The target is Polymerase/histidinol phosphatase N-terminal domain-containing protein.

Target sequence: MPDVKTAPTFDLQSHSTYSDGTLAPAEVVERAREAGVQLLALTDHDTVDGVDEALSAAGDMRLIPAVELSSVHGTYEDLHILGYGIDHTDATFRATLADFRQDRIRRILAMAEKLREAGFTIDPKRLEHEAPGRPHLAAALLEDNDLDLSKNEVFARYLVPGTPTYVGRSRPTMRQAIDVIHAAGGLAVWAHPYWDVEEAEAALREFAGYGLDGVEAFYITHDEAQTRQLHALARELGLITTGSADFHGPTHDHFNRFRAFSLHGLEPDLGRLLAD

Starting binder: GEEQVEYLRRVLHRLKILGFPKYDEAKAALQAYIDAGPDARELLRDFASVLDALSEDDFFLARGERR

Backbone model:
């Protein structure tokens, strides 16, 4: 853990109750202020609906309107791309995000249908949720059928890629996610690469070719070698570098603090995110 | 199949990053499943059972889903 006195004063990825965090946007902002954050982004998954509340609570703290998009690339169905400085009020952008959220609902309903065709009972009332997911589907399977299986076993048998009842994601692709962010006036940044891949160089070069603007080089789970590799690659490719502790709430087992990442003595290049 | 195994390997990758206390047990159980082949449901159950120690925050088989 970095010393609080030497920790960075920016934190550019956090989550509220508008996605998978446990605090309302205003509470996220207050906790960031109390932790000494001076430059914050609220980056809820596939939505900007919390941004206005966060802006209203920011006071003297700078808050960048932002989002974290889920994208597809090859066999990866959930690579995250941060969008910074997007116009969160743009009707086309908001409609696009709403369409992505509806795709997730349609996918879960399609999986439920495949399970019914395979002989399982699934009460549609169990999927009456604003944002149903595979956890809701697993719970429904266990409740409506006499399965001698744990929830994790249900997932491994039926609800992951390569199983007969799985429905994959096809959009947005990484290229499409970058384009959506750019159309909203924002910078596109690849989030926490080592969460998904063991080696980032080839993918980062490929995404730079799609117009990616940056990479989250400074991250709570990146070690010094990973950080130095991403920093050096970003400098070579002309990409900005961002950082975060990925705050999800004070009771989260791992992502429960702001500023909990190290610069390792490197100077981040935040580019125009520092401007005005 | 192969696609399922690759997904489960990615789950293990994330558990290693987070320092999951039963990581070595999960890794061994997954390898036993891989070695036995896709029909070895008892071994898949063994792997899944190791993951029952995960909190809701770390439910990696479901990670990427909204609440």
């Amino acid at each position: 853990m970095p010393d609080v006195k030497t920790a960075p004063t920016f934190d550019l990825q956090s989550h509220s109750t508008y996605s998978d965090g446990t605090l309302a946007p205003a509470e996220v902002v207050e906790r960031a202020r109390e932790a000494g954050v001076q430059l914050l982004a609220l980056t809820d998954h596939d939505t900007v609906d919390g941004v206005d509340e966060a802006l209203s609570a920011a006071g003297d703290m700078r808050l960048i309107p932002a989002v974290e998009l889920s994208s597809v690339h090859g066999t990866y169905e959930d690579l995250h791309i941060l969008g910074y400085g997007i116009d969160h009020t743009d009707a086309t952008f908001r409609a696009t995000l709403a369409d992505f959220r509806q795709d997730r609902i349609r996918r879960i309903l399609a999986m439920a249908e495949k399970l019914r065709e395979a002989g399982f009972t699934i009460d549609p009332k169990r999927l009456e949720h604003e944002a149903p997911g595979r956890p809701h589907l697993a719970a429904a399977l266990l409740e409506d059928n006499d399965l001698d299986l744990s929830k994790n076993e249900v997932f491994a048998r039926y609800l992951v890629p390569g199983t007969p009842t799985y429905v994959g994601r096809s959009r947005p692709t990484m290229r499409q996610a970058i384009d959506v962010i750019h159309a909203a006036g924002g910078l596109a940044v690849w989030a926490h690469p080592y969460w998904d891949v063991e080696e980032a160089e080839a993918a980062l070069r490929e995404f730079a070719g799609y117009g990616l603007d940056g990479v989250e080089a400074f991250y709570i789970t990146h070690d010094e070698a990973q950080t130095r590799q991403l920093h050096a690659l970003a400098r070579e490719l002309g990409l900005i570098t961002t950082g975060s502790a990925d705050f999800h709430g004070p009771t989260h087992d791992h992502f429960n603090r702001f500023r909990a990442f190290s610069l390792h003595g490197l100077e981040p290049d935040l580019g125009r995110l520092l401007a005005d | 199949g192969e696609e399922q195994v690759e997904y489960l390997r990615r789950v293990l990758h994330r558990l290693k990053i987070l320092g999951f206390p039963k990581y070595d047990e999960a890794k061994a159980a997954l390898q036993a499943y891989i070695d036995a082949g896709p029909d070895a449901r008892e071994l898949l159950r063994d792997f899944a059972s190791v993951l029952d120690a995960l909190s809701e925050d770390d439910f990696f088989l479901a990670r990427g889903e909204r609440r």

All structures and outcomes here are computed, so the verdicts reflect predicted interface scores, not measured affinities.

The first design combines Arg45Gln and Arg66Tyr and is predicted to improve binding over the starting binder. In helix 3, Arg45 forms a salt bridge with target Glu153 but lies near target Arg157; glutamine hydrogen-bonds to Glu153 without that charge clash. In the binder's tail, Arg66 likewise pairs with target Asp46 while crowding target Arg104. Tyrosine gives up the salt bridge, rests against target Asp20, His45 and Arg104, and hydrogen-bonds to the last two. Relief of repulsion could explain the gain, though neither replacement can take sole credit. Both carry forward in the incumbent, the best design so far.

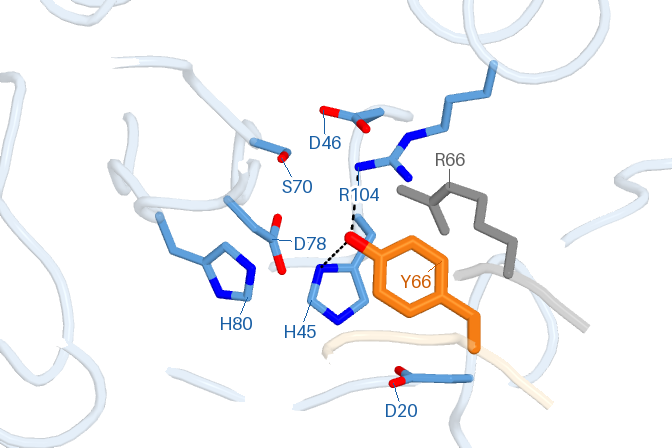
Arg66Tyr near target Asp20, His45, Asp46 and Arg104, with the old side chain gray, the new one orange and target residues blue. Throughout, dashed lines are the polar contacts of just the one model drawn; the text goes by what most predictions agree on, which may be fewer bonds.

Gln45Glu leaves the score about level with the incumbent's. The binder trades its hydrogen bond to target Glu153 for a salt bridge with target Arg157. With opposite charges so close on the target, one polar partner seems as good as the other. Gln45 stays.

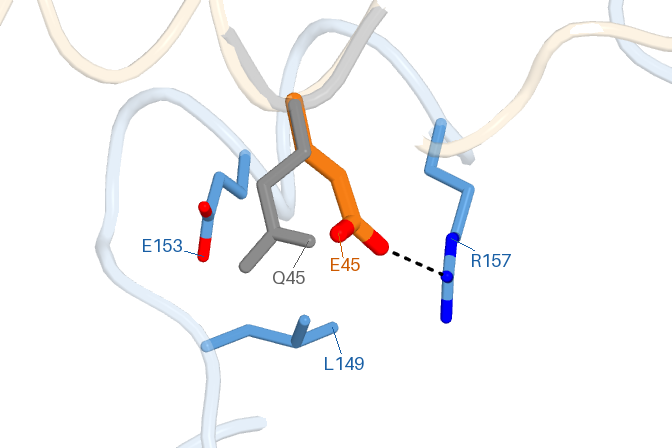
Gln45Glu beside target Glu153 and Arg157.

With Glu3Gln, predicted binding is essentially unchanged. Both side chains, near the start of helix 1, lie against target Pro161 and Gly162 and hydrogen-bond to the Gly162 backbone. The charge appears dispensable, and the incumbent stands.

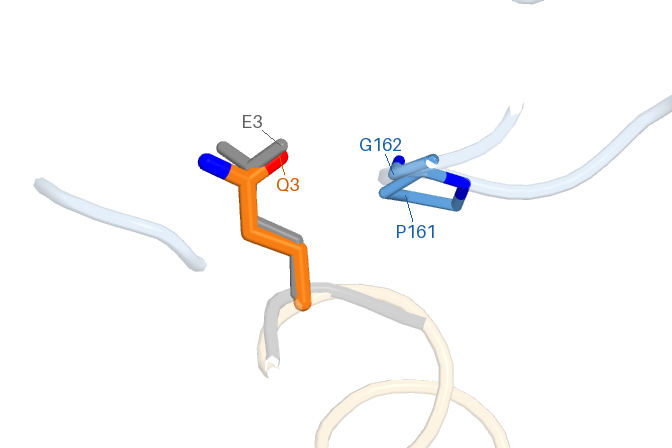
Glu3Gln beside target Pro161 and Gly162.

His13Tyr is neither superior nor inferior by the score. This helix 1 histidine hydrogen-bonds to the backbone of target Tyr194 and touches Glu198. Tyrosine keeps both contacts, leans on target Tyr194 and Val197, and bonds to the Val197 backbone, while binder Glu65 loses a bond to the backbone of target Arg134. The added contacts bring no net gain, so histidine remains.

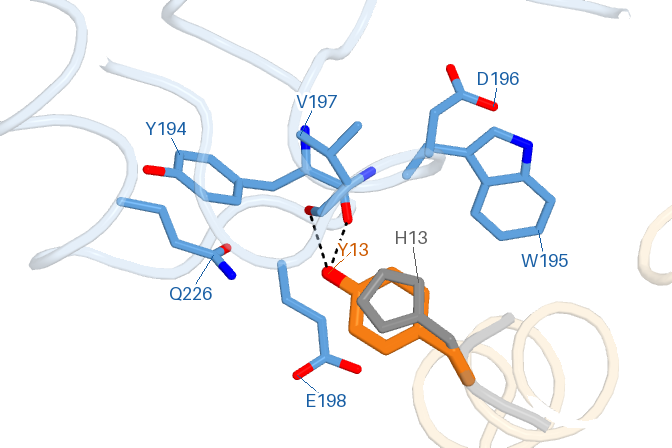
His13Tyr near target Tyr194, Val197 and Glu198.

Pairing Arg14Trp with Asp57Lys gives a design far inferior by the score. In helix 1, tryptophan preserves Arg14's contact with target Trp195 and bonds to its backbone, but forfeits the salt bridge to target Asp196. In helix 4, Asp57 nestles against target His252 and Asp253 and hydrogen-bonds to the Asp253 backbone, whereas lysine only grazes target Thr251. Two polar anchors disappear together, so this design cannot apportion the blame. Both replacements are dropped.

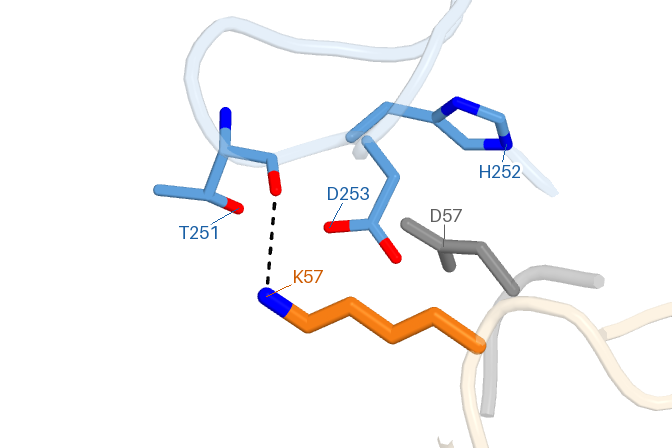
Asp57Lys near target Thr251, His252 and Asp253.

Asp57Lys alone is predicted to impair binding, plainly but less severely than the pair, and is discarded. A positive charge beside target Asp253 looks attractive, yet lysine forms no salt bridge and merely brushes target Thr22 and His252. The short aspartate's fit and backbone hydrogen bond probably outweigh its charge repulsion. The milder loss also suggests that Arg14Trp adds harm in the pair.

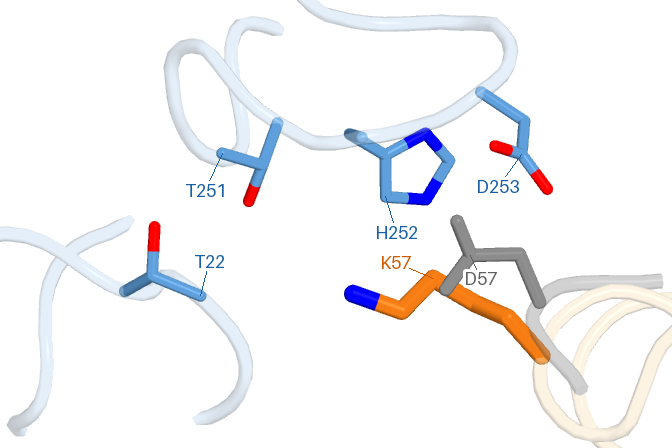
Asp57Lys with target Thr22, Thr251, His252 and Asp253.

Next is Arg63Trp, in helix 4, which proves superior by the score. Tryptophan retains the arginine's hydrogen bonds to target Arg134 and Asn152, and extends its contact with target Phe155 to Ala156 and Val160. A broad indole ring plausibly covers this nonpolar patch better than a flexible, charged chain. Elsewhere, binder Glu6 and Ser49 gain hydrogen bonds to target Thr75 and Glu153, while binder Glu3, Glu65 and Tyr66 each lose one. This design becomes the incumbent.

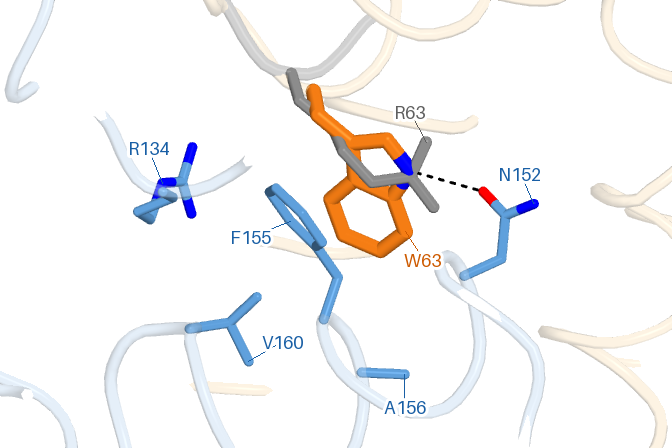
Arg63Trp among target Arg134, Asn152, Phe155, Ala156 and Val160.

His13Trp makes no appreciable difference to the score. Tryptophan reproduces histidine's bond to the target Tyr194 backbone and its contact with target Glu198. The larger ring finds nothing new and is not kept.

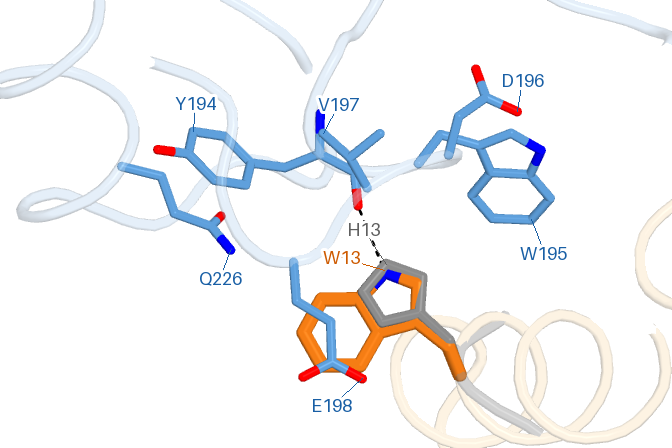
His13Trp near target Tyr194 and Glu198.

Glu3Arg together with Ile17Ala scores about the same as the incumbent. Arginine stays against target Pro161 and adds a salt bridge to target Glu77. Further along helix 1, alanine still meets target Trp195 but loses isoleucine's reach to Thr221. A gain and a loss may cancel, or both may be minor; neither replacement is adopted.

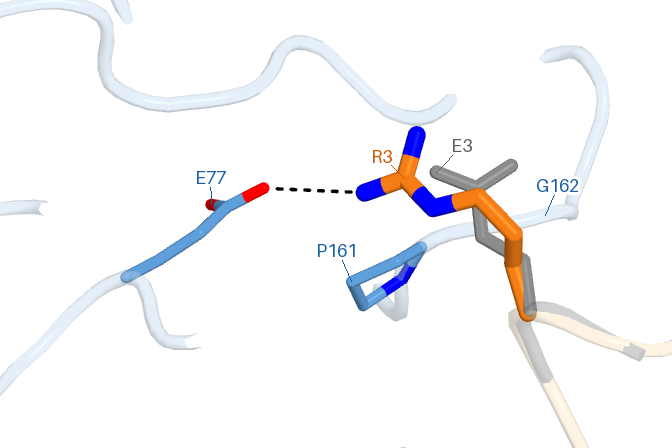
Glu3Arg with target Glu77, Pro161 and Gly162.

For Leu44Val plus Leu61Thr, predicted binding again holds steady. Leu44, in helix 3, lies against target Ala156 and Arg157, while valine scarcely reaches Ala156. Threonine in helix 4 keeps Leu61's contact with target Trp195 but not Phe255. Trimming both leucines costs little, which suggests these contacts are secondary. The incumbent is retained.

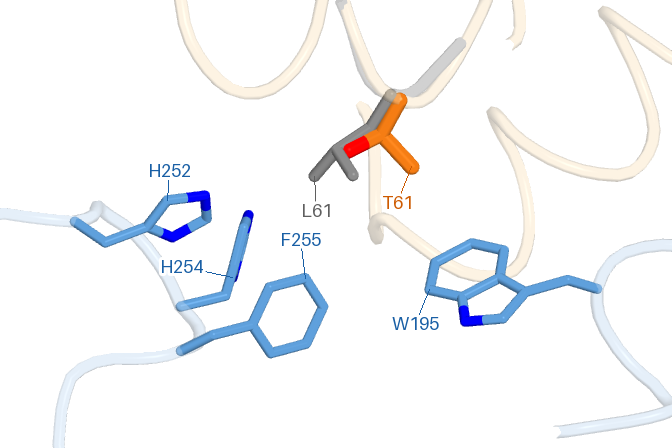
Leu61Thr near target Trp195 and Phe255.

His13Trp returns alongside Glu65Asp, and the design ties with the incumbent. Tryptophan again mimics histidine. In the binder's tail, aspartate maintains glutamate's salt bridge to target Arg134 and its contacts with Pro135 and Phe155, so either acid seems able to reach. Neither replacement carries forward.

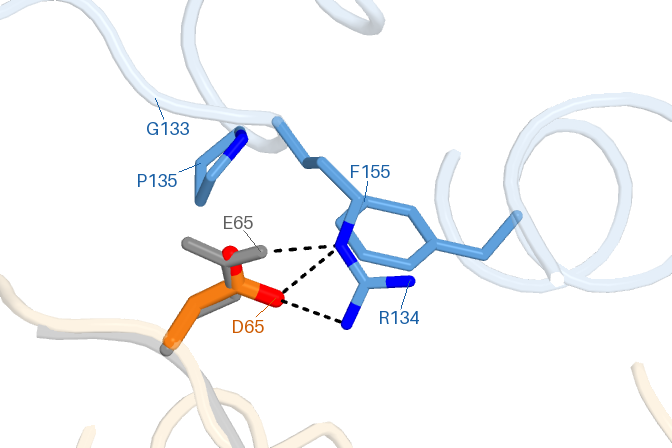
Glu65Asp against target Arg134, Pro135 and Phe155.

Leu54Met is neutral by the score and is set aside. Both side chains, in the loop before helix 4, only skim target Asn152, so swapping one nonpolar group for another has little to act on.

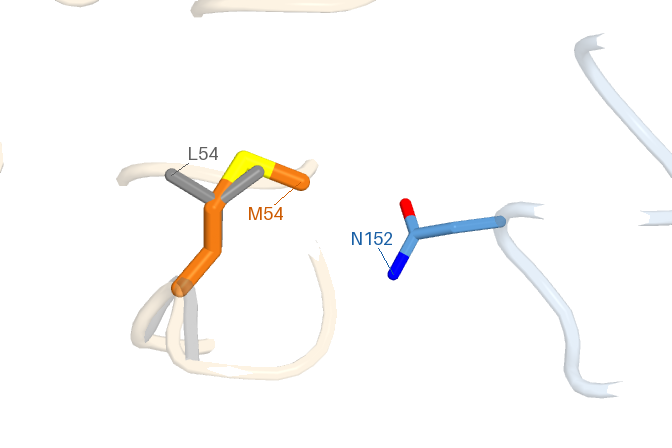
Leu54Met beside target Asn152.

Combining Glu3Phe and Arg67Asn produces no clear shift in predicted binding. Phenylalanine adds target Thr75 to the existing Pro161 contact. The binder's last residue goes from light contact with target Ser19 and Asp20 to no consistent contact. Both positions appear peripheral, and the incumbent stays.

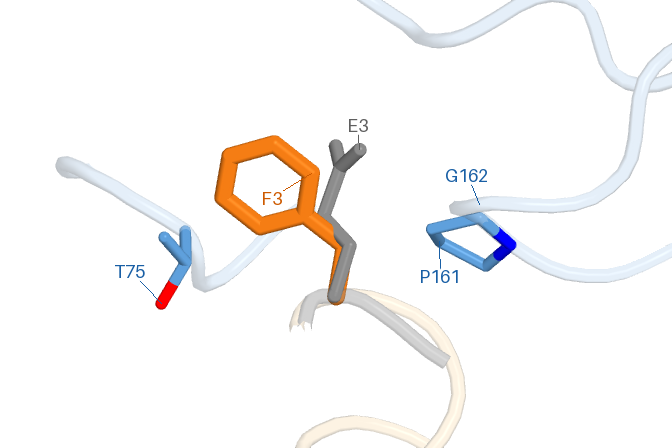
Glu3Phe near target Thr75, Pro161 and Gly162.

Glu6Thr scores on a par with the incumbent. The shorter helix 1 side chain loses glutamate's hydrogen bond to target Thr75 and hardly reaches that residue. The bond evidently contributes little, but nothing is gained, so Glu6 remains.

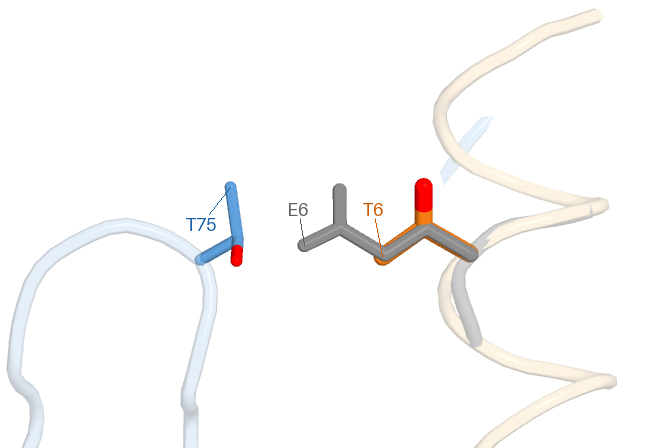
Glu6Thr beside target Thr75.

Leu61Ala with Tyr66Arg also leaves the score about where it is. Alanine touches target Trp195 but not Phe255. Tyr66, which in the incumbent meets target Asp20 and His45 and hydrogen-bonds to His80, gives way to an arginine that keeps the His45 contact, pairs with target Asp46, bonds to Ser70 and again crowds Arg104. Tyrosine therefore looks dispensable in this setting, which cautions against crediting it for the first design's gain. The incumbent is kept.

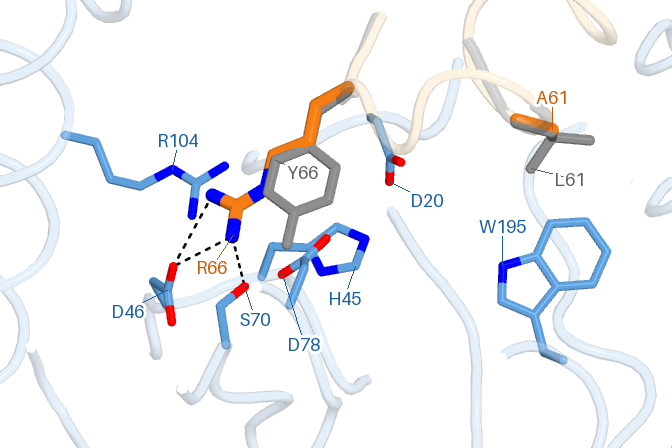
Tyr66Arg and Leu61Ala with target Asp20, His45, Asp46, Ser70, Arg104 and Trp195.

Glu6Arg plus Leu61Glu is predicted neither to improve nor to impair binding. Arginine rests on target Thr75 without glutamate's hydrogen bond. Glu61 retains leucine's contacts with target Trp195 and Phe255 and adds a hydrogen bond to His252, suggesting a site open enough to accept a charge. The pair is not adopted.

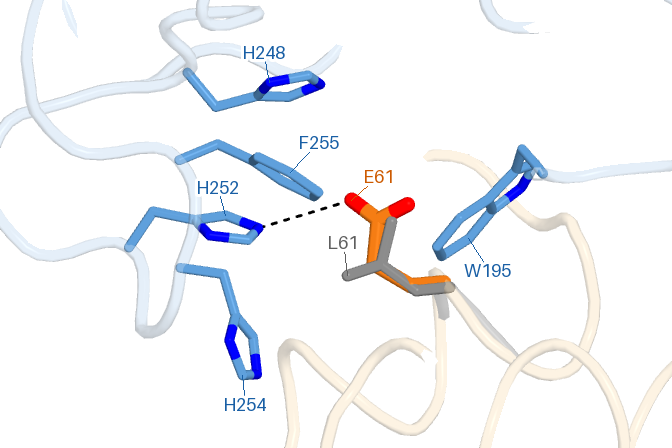
Leu61Glu near target Trp195, His252 and Phe255.

Phe59Asp is predicted to impair binding severely and is rejected. The helix 4 phenylalanine sits among target Pro135, Lys151, Asn152 and Phe155. Aspartate exchanges all that packing for a salt bridge with Lys151, which apparently cannot compensate for leaving the nonpolar surface uncovered.

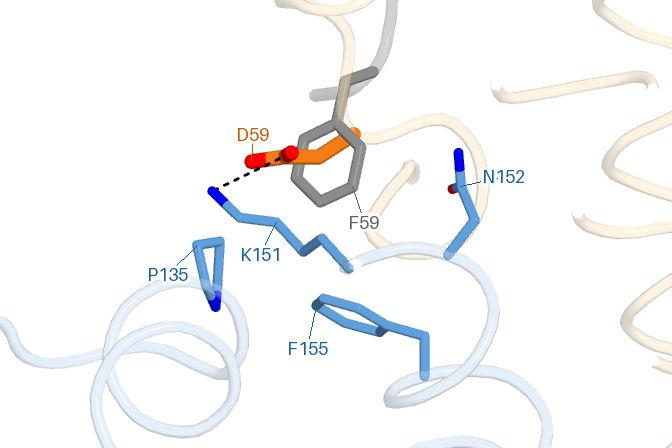
Phe59Asp among target Pro135, Lys151, Asn152 and Phe155.

The best design overall carries Arg45Gln, Arg63Trp and Arg66Tyr. It is far superior to the starting binder by the score, and its interface is predicted with confidence.

Final binder: GEEQVEYLRRVLHRLKILGFPKYDEAKAALQAYIDAGPDARELLQDFASVLDALSEDDFFLAWGEYR

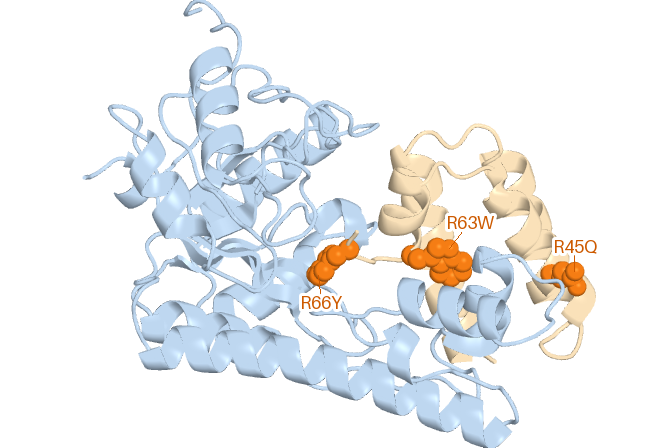
The final complex, with the target pale blue, the binder pale orange and side chains that differ from the start as orange spheres.

For this target, the predictions favor large aromatic side chains in helix 4: Phe59 against target Pro135 and Phe155, and Trp63 across target Phe155, Ala156 and Val160. They also favor the short Asp57, hydrogen-bonded to the backbone of target Asp253, and probably Arg14 near target Trp195 and Asp196, although that arginine is only replaced as part of a pair. At binder position 45, glutamine and glutamate do equally well and may suit the neighborhood of target Arg157 better than arginine.

Binder positions 3, 6, 13, 17, 44, 54, 61, 65, 66 and 67 tolerate the replacements tried, several only in pairs, and extra contacts there bring no clear predicted gain on their own. Binder Gln4, Tyr7, Arg10, Asp52 and Asp58 make modelled hydrogen bonds to the target, but their importance is untested. Above all, the predictions argue against giving up aromatic packing or a well-placed backbone hydrogen bond just to match a nearby charge.